Researcher: A phenylalanine sits right beside a glutamate on a helix of our target, the addiction module toxin RelE from an unclassified Candidatus Omnitrophota bacterium. A 70-residue minibinder is modelled against this surface.

The target sequence is MAEYAAYYFQTEGGRAPVEEFINGLDPAAQRKFFFKRSLLEEFGPRLPQPHAKRLEENLYELRFETHAGQIRAFYCFDGKRIILVHAMKKKTQKLPAQEFALAVQRKNTYLAHKG

The starting binder is SEEELLRRKERKLARLLAQARSDGDALASGSIGSEAARERTLLRWELTLAAIVDTLLDMIAIIERIRAAQ

Co-folded model of the target and the binder:
């Protein structure tokens, strides 16, 4: 039984950017995402490197490899809820500041409104 | 080649299975002396099982690409 459940962050307009990103991936990459999501749901904060990395207070990065390259998904916790706030394909070795800022912004927006 | 990549994944799978067996045997035998060490071993065993699934998903994707090229 999974202790956590993953949800997609929704913008004010009702779009779910991470869900849209995942839906655009090839089927093999989607299967890897869904497995990694279920792994995250099972372990929650206990999921260690190299699977997950803490970026700042209550913001984490889930990473996985696909044939098309590495995918990075960013999430935060709201109790037993895992909120997927941003996802991207790795283009550089370092996380671009703009992508990090977007993940932080969405986390803060969600937690301020709880939903 | 995709066949070479598949063989590498097969070797990784064999190593992961051996790791899971080793930790599984230790957990089953009761040979681990402390509760903290047992908890660490259990977590490692569970994550090794997860790595096995991840490796199998990679192999499935490789096989699908090989079949698509035929």
């Amino acid at each position: 039984m999974a202790e956590y459940a993953a949800y997609y962050f929704q913008t004010e307009g009702g779009r779910a950017p991470v869900e849209e990103f995942i839906n655009g991936l090839d089927p093999a990459a989607q299967r890897k995402f869904f497995f990694k999501r279920s792994l995250l749901e099972e372990f929650g904060p206990r999921l260690p490197q190299p699977h997950a990395k803490r970026l700042e207070e209550n913001l984490y990065e889930l990473r996985f490899e696909t044939h098309a390259g590495q995918i990075r998904a960013f999430y935060c916790f709201d109790g037993k809820r895992i909120i997927l706030v941003h996802a991207m394909k790795k283009k550089t070795q370092k996380l671009p500041a703009q992508e990090f800022a977007l993940a932080v912004q969405r986390k803060n927006t969600y937690l301020a409104h709880k939903g | 080649s995709e066949e070479e990549l598949l063989r590498r994944k097969e070797r990784k799978l064999a190593r992961l299975l051996a790791q899971a067996r080793s930790d599984g045997d230790a957990l089953a035998s009761g040979s681990i002396g402390s509760e903290a060490a047992r908890e660490r071993t259990l977590l490692r065993w569970e994550l090794t099982l997860a790595a096995i699934v991840d490796t199998l998903l990679d192999m499935i994707a490789i096989i699908e690409r090989i079949r698509a090229a035929q």

How should I read the comparisons?

Modeller: The structures are computer models, and every effect on binding is predicted from them rather than measured. Each variant is built on the best design so far, the template, and replaces it only if predicted to bind better. The binder starts with its second helix against the target.

Researcher: The binder's Leu43 rests on that phenylalanine, target Phe43. What does phenylalanine in place of Leu43 do?

Modeller: It is predicted to bind better and becomes the template. The ring keeps that contact and also reaches target Arg46 and Pro48, probably because its broad face covers more of the patch.

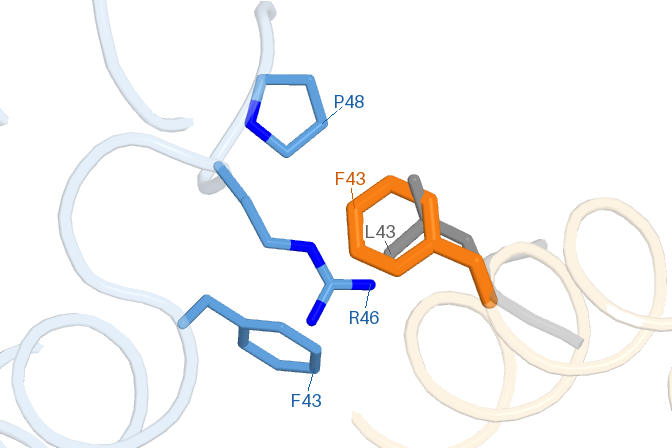
Phenylalanine in place of Leu43, with the old side chain gray, the new one orange, and target Phe43, Arg46 and Pro48 blue. Only one of the repeated predictions is pictured each time, with dashes for its possible hydrogen bonds; a bond that most other predictions lack is treated as absent in the text.

Researcher: What about glutamate in place of Arg38, which has no lasting target contact, with asparagine in place of Leu47, which touches target Phe43 and Pro48?

Modeller: The pair is predicted to be very harmful. No reliable pose emerges, so contacts cannot tell us which change is responsible.

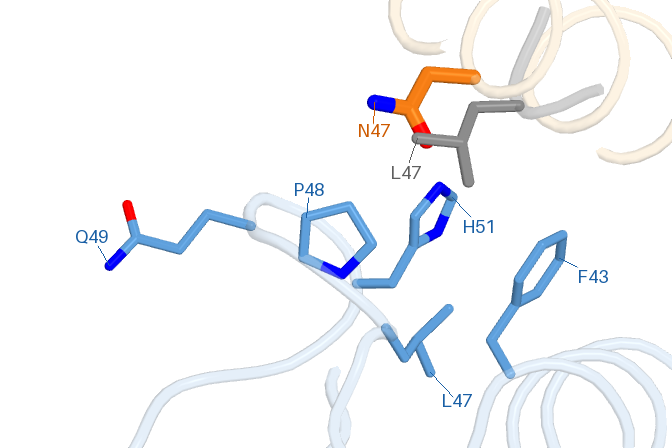
Asparagine in place of binder Leu47, with target Phe43, Pro48 and His51.

Researcher: Take arginine in place of Phe43 and leucine in place of Glu46. Both old residues touch target Phe43, and the ring also meets target Arg46 and Pro48.

Modeller: That variant is predicted to bind far more weakly. The new leucine still meets target Phe43, but the arginine keeps only target Pro48, and binder Leu47 loses the target's ring. Poorer nonpolar packing is a plausible cause.

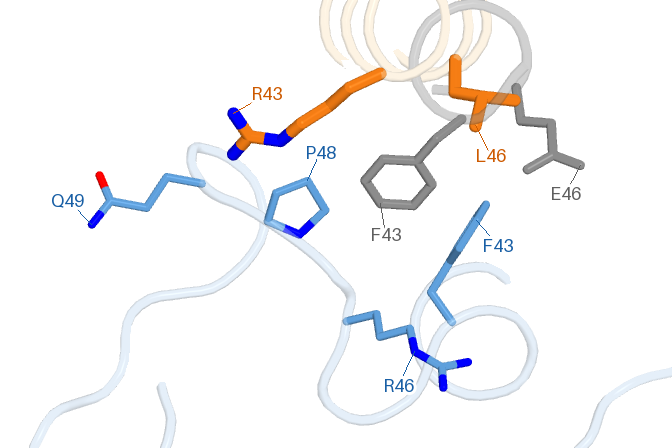
Arginine in place of Phe43 and leucine in place of Glu46, with target Phe43, Arg46 and Pro48.

Researcher: And valine in place of Leu57, which lies against target Lys32 and Phe35?

Modeller: It is predicted to bind much worse, and the binder cannot be placed with confidence. Valine is shorter and less suited to helices, and either might matter.

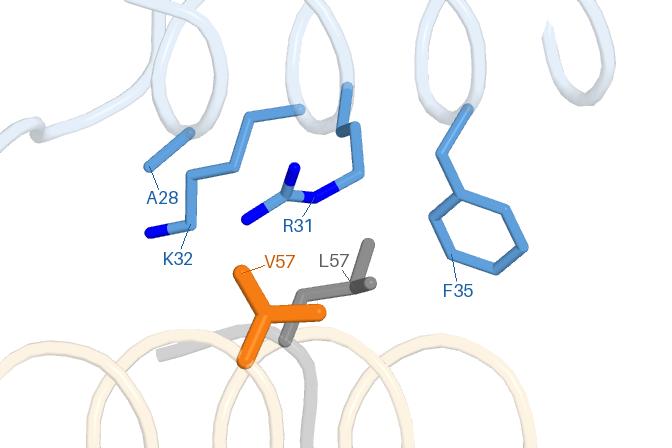
Valine in place of Leu57, near target Arg31, Lys32 and Phe35.

Researcher: Suppose we have valine in place of Phe43, on the patch around target Phe43, and serine in place of Arg65, which touches and hydrogen-bonds to target His67.

Modeller: Together they are predicted to be very harmful. Valine finds no stable partner, serine only grazes target His67, and binder Glu46 ends up near the similarly charged target Glu42. Shorter side chains seem to loosen both ends of the interface, though their effects cannot be separated.

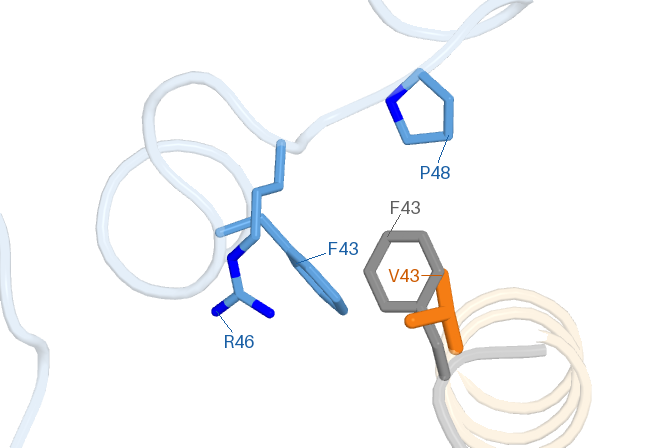
Valine in place of Phe43, with target Phe43, Arg46 and Pro48.

Researcher: What of glutamine in place of Arg21, on the first helix with no regular target contact, plus arginine in place of Glu46, which touches target Phe43?

Modeller: This is predicted to bind more tightly, and both changes enter the template. The new arginine lies against target Glu42 and Phe43 and forms a salt bridge with the glutamate, although the positive target Arg46 is close. Removing a negative charge near target Glu42 may help, but neither change is isolated here.

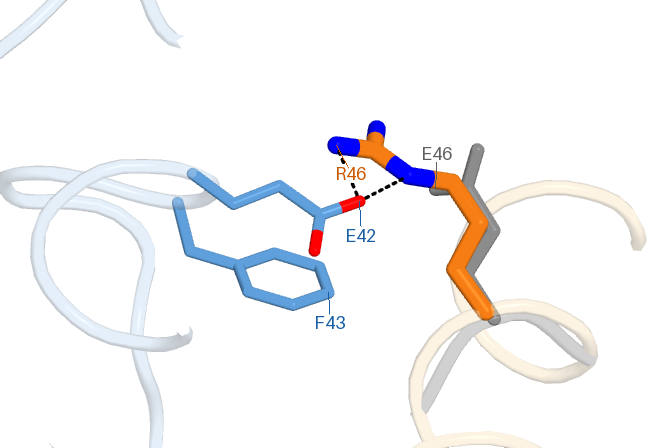
Arginine in place of Glu46, beside target Glu42 and Phe43.

Researcher: How does asparagine in place of Leu47 fare alone, given the leucine's contacts with target Phe43 and Pro48?

Modeller: It is predicted to bind far worse. Asparagine only brushes target Pro48 and His51, and binder Arg46 stops packing against target Glu42. A small polar group apparently cannot cover this nonpolar patch.

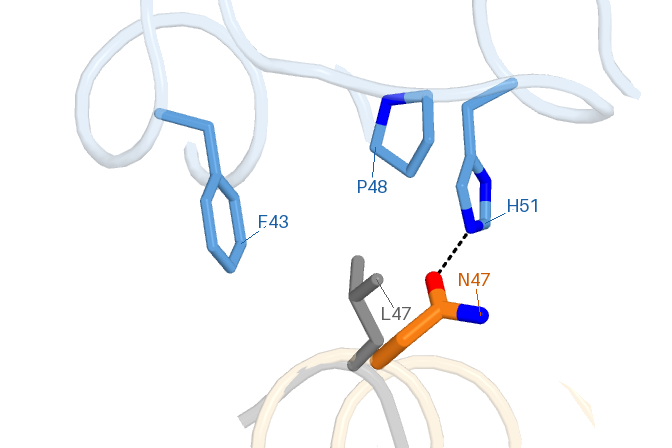
Asparagine in place of Leu47, near target Phe43, Pro48 and His51.

Researcher: Binder Asp54 forms salt bridges with target Lys32 and Lys36. What happens with tryptophan in place of Asp54?

Modeller: The change is predicted to be very harmful. Tryptophan touches both lysines and target Phe35 and Phe64, while binder Ala50 also reaches Phe35. The added packing probably fails to repay the lost charge pairing.

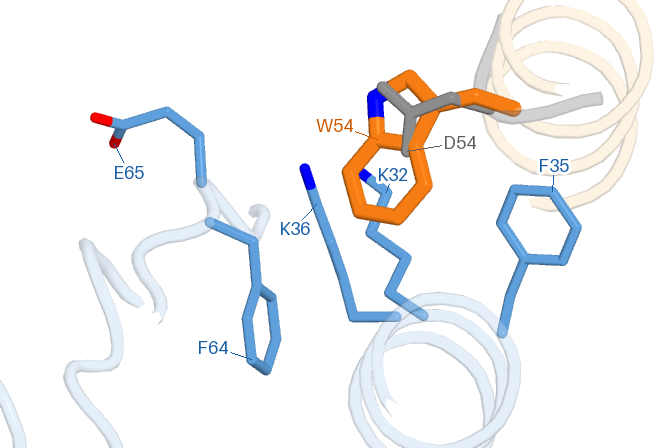
Tryptophan in place of Asp54, among target Lys32, Phe35, Lys36 and Phe64.

Researcher: Consider asparagine in place of Arg46, which pairs with target Glu42 and touches target Phe43, and methionine in place of Glu64, which pairs with target Arg31.

Modeller: That is predicted to bind more weakly. Asparagine hardly reaches target Phe43 and methionine holds no contact, although binder Arg65 gains a hydrogen bond to target His67. Both salt bridges vanish, but they need not matter equally.

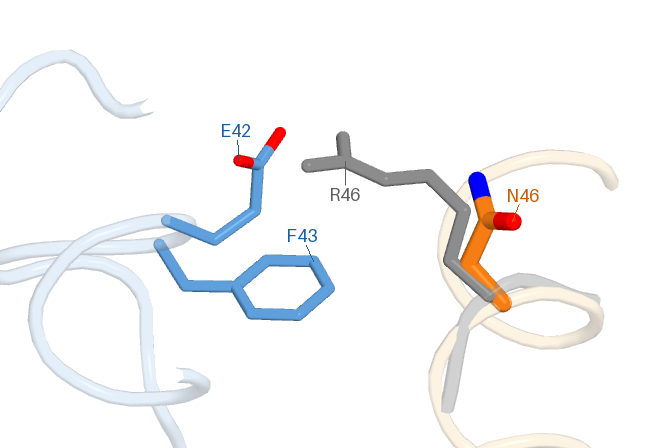
Asparagine in place of Arg46, with target Glu42 and Phe43.

Researcher: And tyrosine in place of Phe43 with glutamine in place of Leu47? In this template both old residues touch target Phe43, the ring also meeting target Arg46 and the leucine target Pro48.

Modeller: The combination is predicted to bind much worse. Tyrosine covers all three and hydrogen-bonds to the backbone of target Arg46. Glutamine keeps target Pro48 and hydrogen-bonds to target His51, but leaves the target's ring, and binder Arg46 loses its salt bridge. New hydrogen bonds seem a poor trade for those losses.

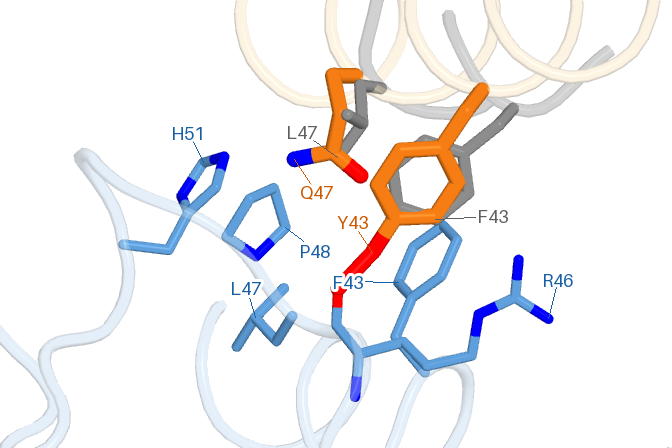
Tyrosine in place of Phe43 and glutamine in place of Leu47, with target Phe43, Arg46, Pro48 and His51.

Researcher: What about leucine in place of Arg46, which contacts target Glu42 and Phe43, with phenylalanine in place of Ala50, which sits on target Leu39?

Modeller: They are predicted to be harmful. Leucine has no consistent contact. The new ring touches target Leu39 and Phe43, but binder Phe43 loses target Arg46 and binder Leu47 loses target Phe43, suggesting that its bulk disturbs its neighbours.

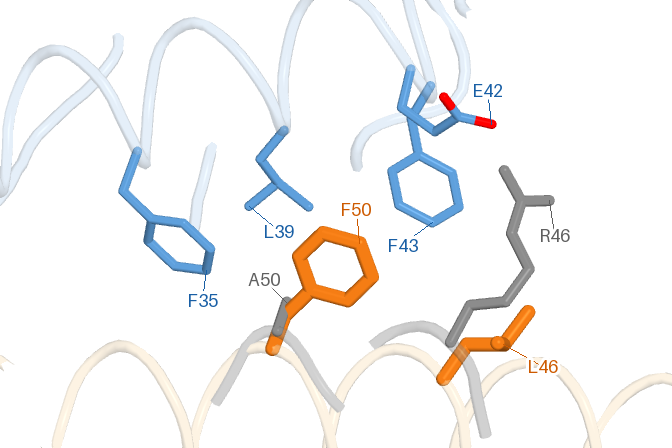
Phenylalanine in place of Ala50 and leucine in place of Arg46, with target Leu39, Glu42 and Phe43.

Researcher: How about glutamine in place of Leu57, against target Lys32 and Phe35?

Modeller: This variant is predicted to bind worse. Glutamine only skims target Arg31, Lys32 and Phe35, and binder Arg46 loses its packing against target Glu42. Leucine's hydrocarbon probably suits the aromatic ring better than an amide does.

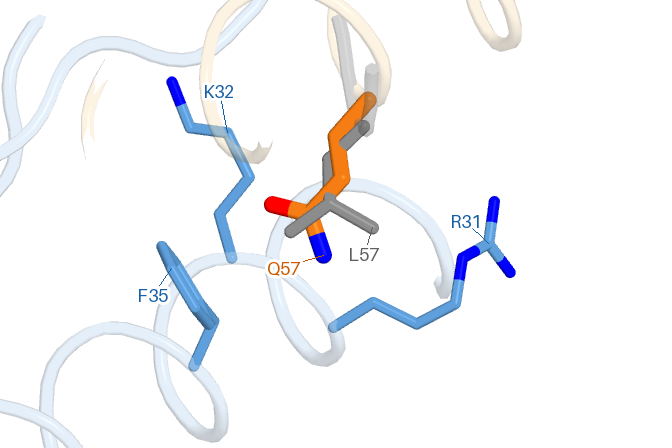
Glutamine in place of Leu57, near target Arg31, Lys32 and Phe35.

Researcher: What does leucine in place of Arg46 do alone, where arginine meets target Glu42 and Phe43?

Modeller: It is predicted to be harmless, with about equal binding, so the template keeps arginine. Leucine scarcely touches target Phe43, and binder Arg65 gains its hydrogen bond to target His67. The bridge to target Glu42 thus looks dispensable, which points to phenylalanine at binder position 50 as the trouble in the earlier pair.

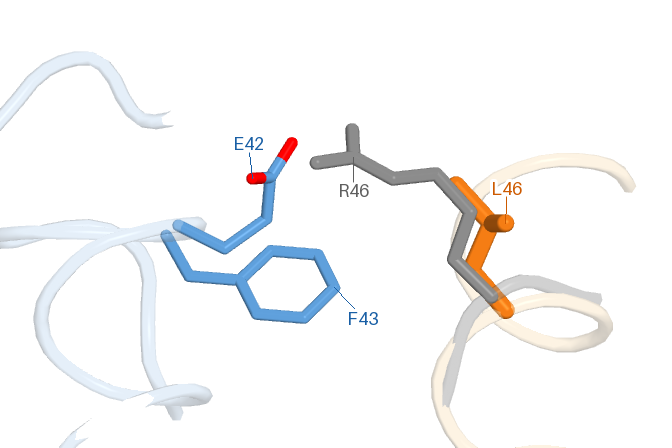
Leucine in place of Arg46, beside target Glu42 and Phe43.

Researcher: And alanine in place of Glu64, the partner of target Arg31?

Modeller: That is predicted to bind more weakly. Alanine makes no lasting contact, and although binder Arg65 again gains its hydrogen bond, this salt bridge appears to be missed.

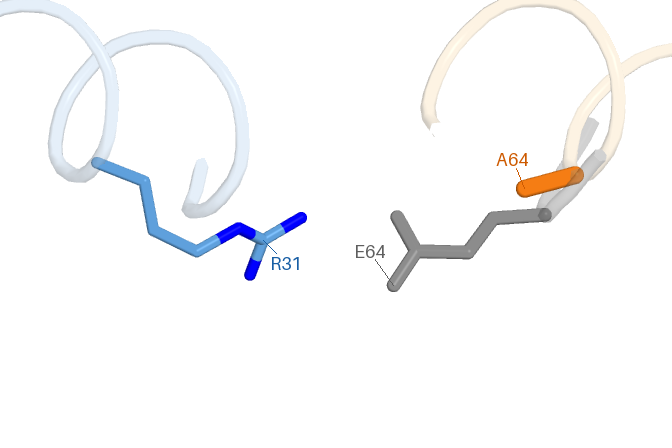
Alanine in place of Glu64, with target Arg31.

Researcher: At the same salt bridge, what about tyrosine in place of Glu64?

Modeller: Tyrosine is predicted to be very harmful. It settles against target His67 and the binder shifts, bringing its Asp58 against target Glu65. The displacement may add to the cost of losing the bridge.

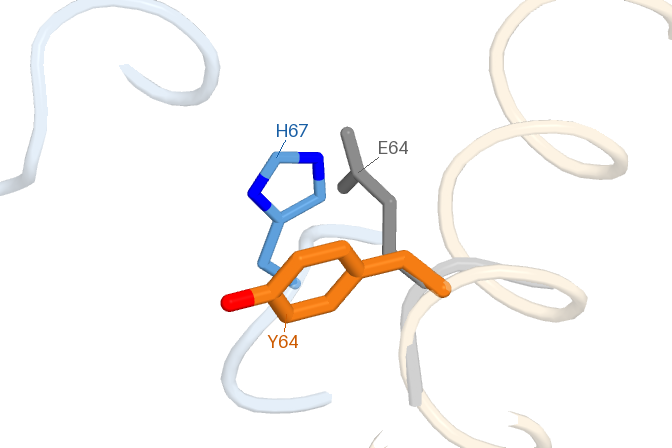
Tyrosine in place of Glu64, near target His67, with the old binder laid onto the new pose.

Researcher: Take histidine in place of Phe43, which touches target Phe43 and Arg46, and isoleucine in place of Asp54, which bridges target Lys32 and Lys36.

Modeller: The variant is predicted to bind worse. Histidine keeps only target Phe43, and isoleucine meets target Phe35. The binder moves, its Lys12 reaching target Pro50 and its Leu47 target His51, while its Arg46 loses packing. The missing lysine bridges may contribute, but either change could drive the shift.

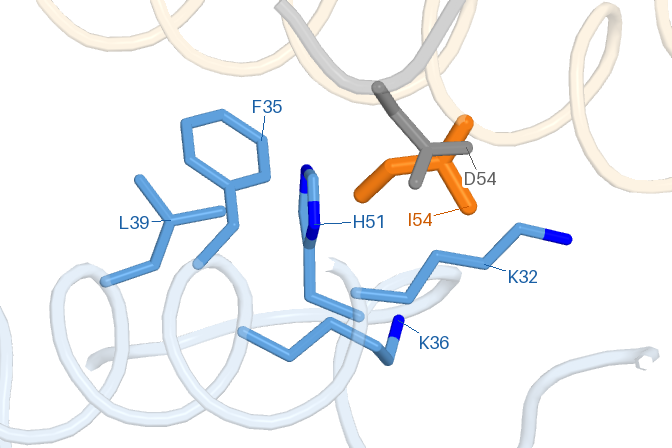
Isoleucine in place of Asp54, with target Lys32, Phe35 and Lys36.

Researcher: What of aspartate in place of Phe43, on that same target Phe43 and Arg46 patch, with tryptophan in place of Asp58, which pairs with target Lys32?

Modeller: These are predicted to be very harmful, and there is no trustworthy pose to inspect. Charge on a largely nonpolar patch and a lost salt bridge are both possible causes.

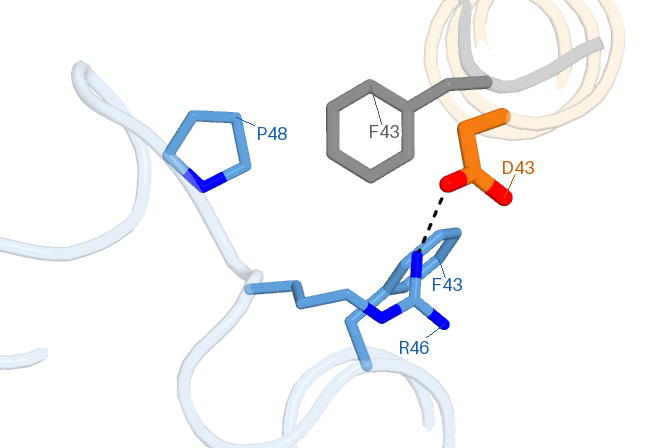
Aspartate in place of Phe43, with target Phe43, Arg46 and Pro48.

Researcher: And glutamate in place of Asp54, the partner of target Lys32 and Lys36?

Modeller: It is predicted to be helpful and joins the template. Glutamate keeps both salt bridges while packing against the two lysines and target Phe35. Binder Arg65 gains its hydrogen bond to target His67, though binder Leu57 loses target Lys32. The extra methylene probably adds packing without sacrificing charge.

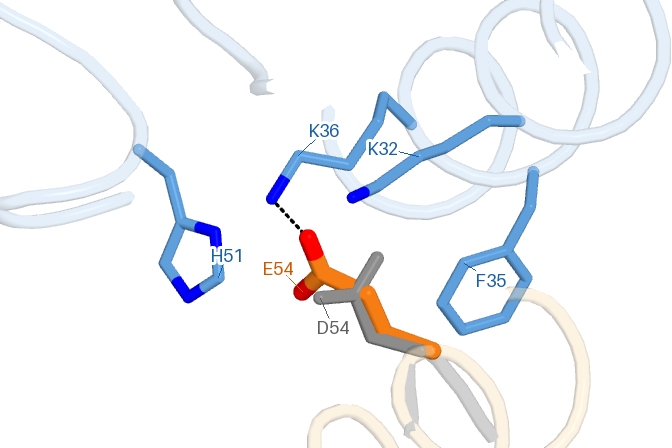
Glutamate in place of Asp54, among target Lys32, Phe35 and Lys36.

Researcher: Which design comes out best overall?

Modeller: The one carrying Gln21, Phe43, Arg46 and Glu54, which is predicted to bind far better than the start. Its interface is confidently modelled, and there binder Arg46 retains only its contact with target Phe43.

Its sequence is SEEELLRRKERKLARLLAQAQSDGDALASGSIGSEAARERTLFRWRLTLAAIVETLLDMIAIIERIRAAQ

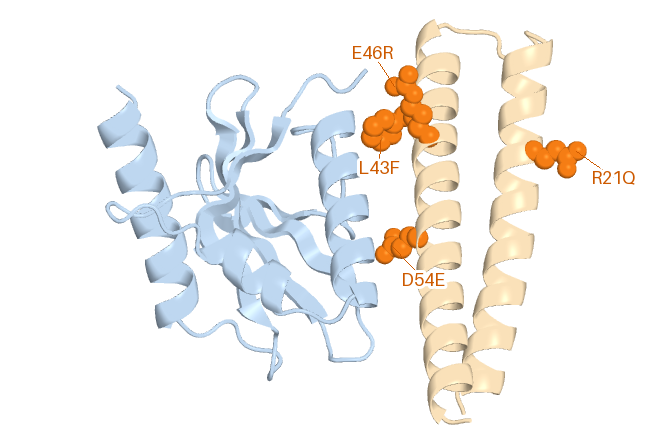
The final complex, with the target pale blue, the binder pale orange, and side chains that differ from the start as orange spheres.

Researcher: So what does this target want from a binder?

Modeller: The predictions favor a helix that combines nonpolar packing with well-placed acids. Phenylalanine at binder position 43 and leucine at 47 cover target Phe43 and Pro48, while leucine at 57 covers target Phe35. Glutamate at 54 pairs with target Lys32 and Lys36, and glutamate at 64 with target Arg31. Position 46 accepts arginine or leucine, and 50 is probably best kept small. Binder Val53, Asp58 and Arg65 also make contacts, but no variant isolates their value.

The predictions disfavor polar amides at 47 or 57, valine at 57, and trading the acids at 54 or 64 for uncharged side chains, even large ones that touch more of the target.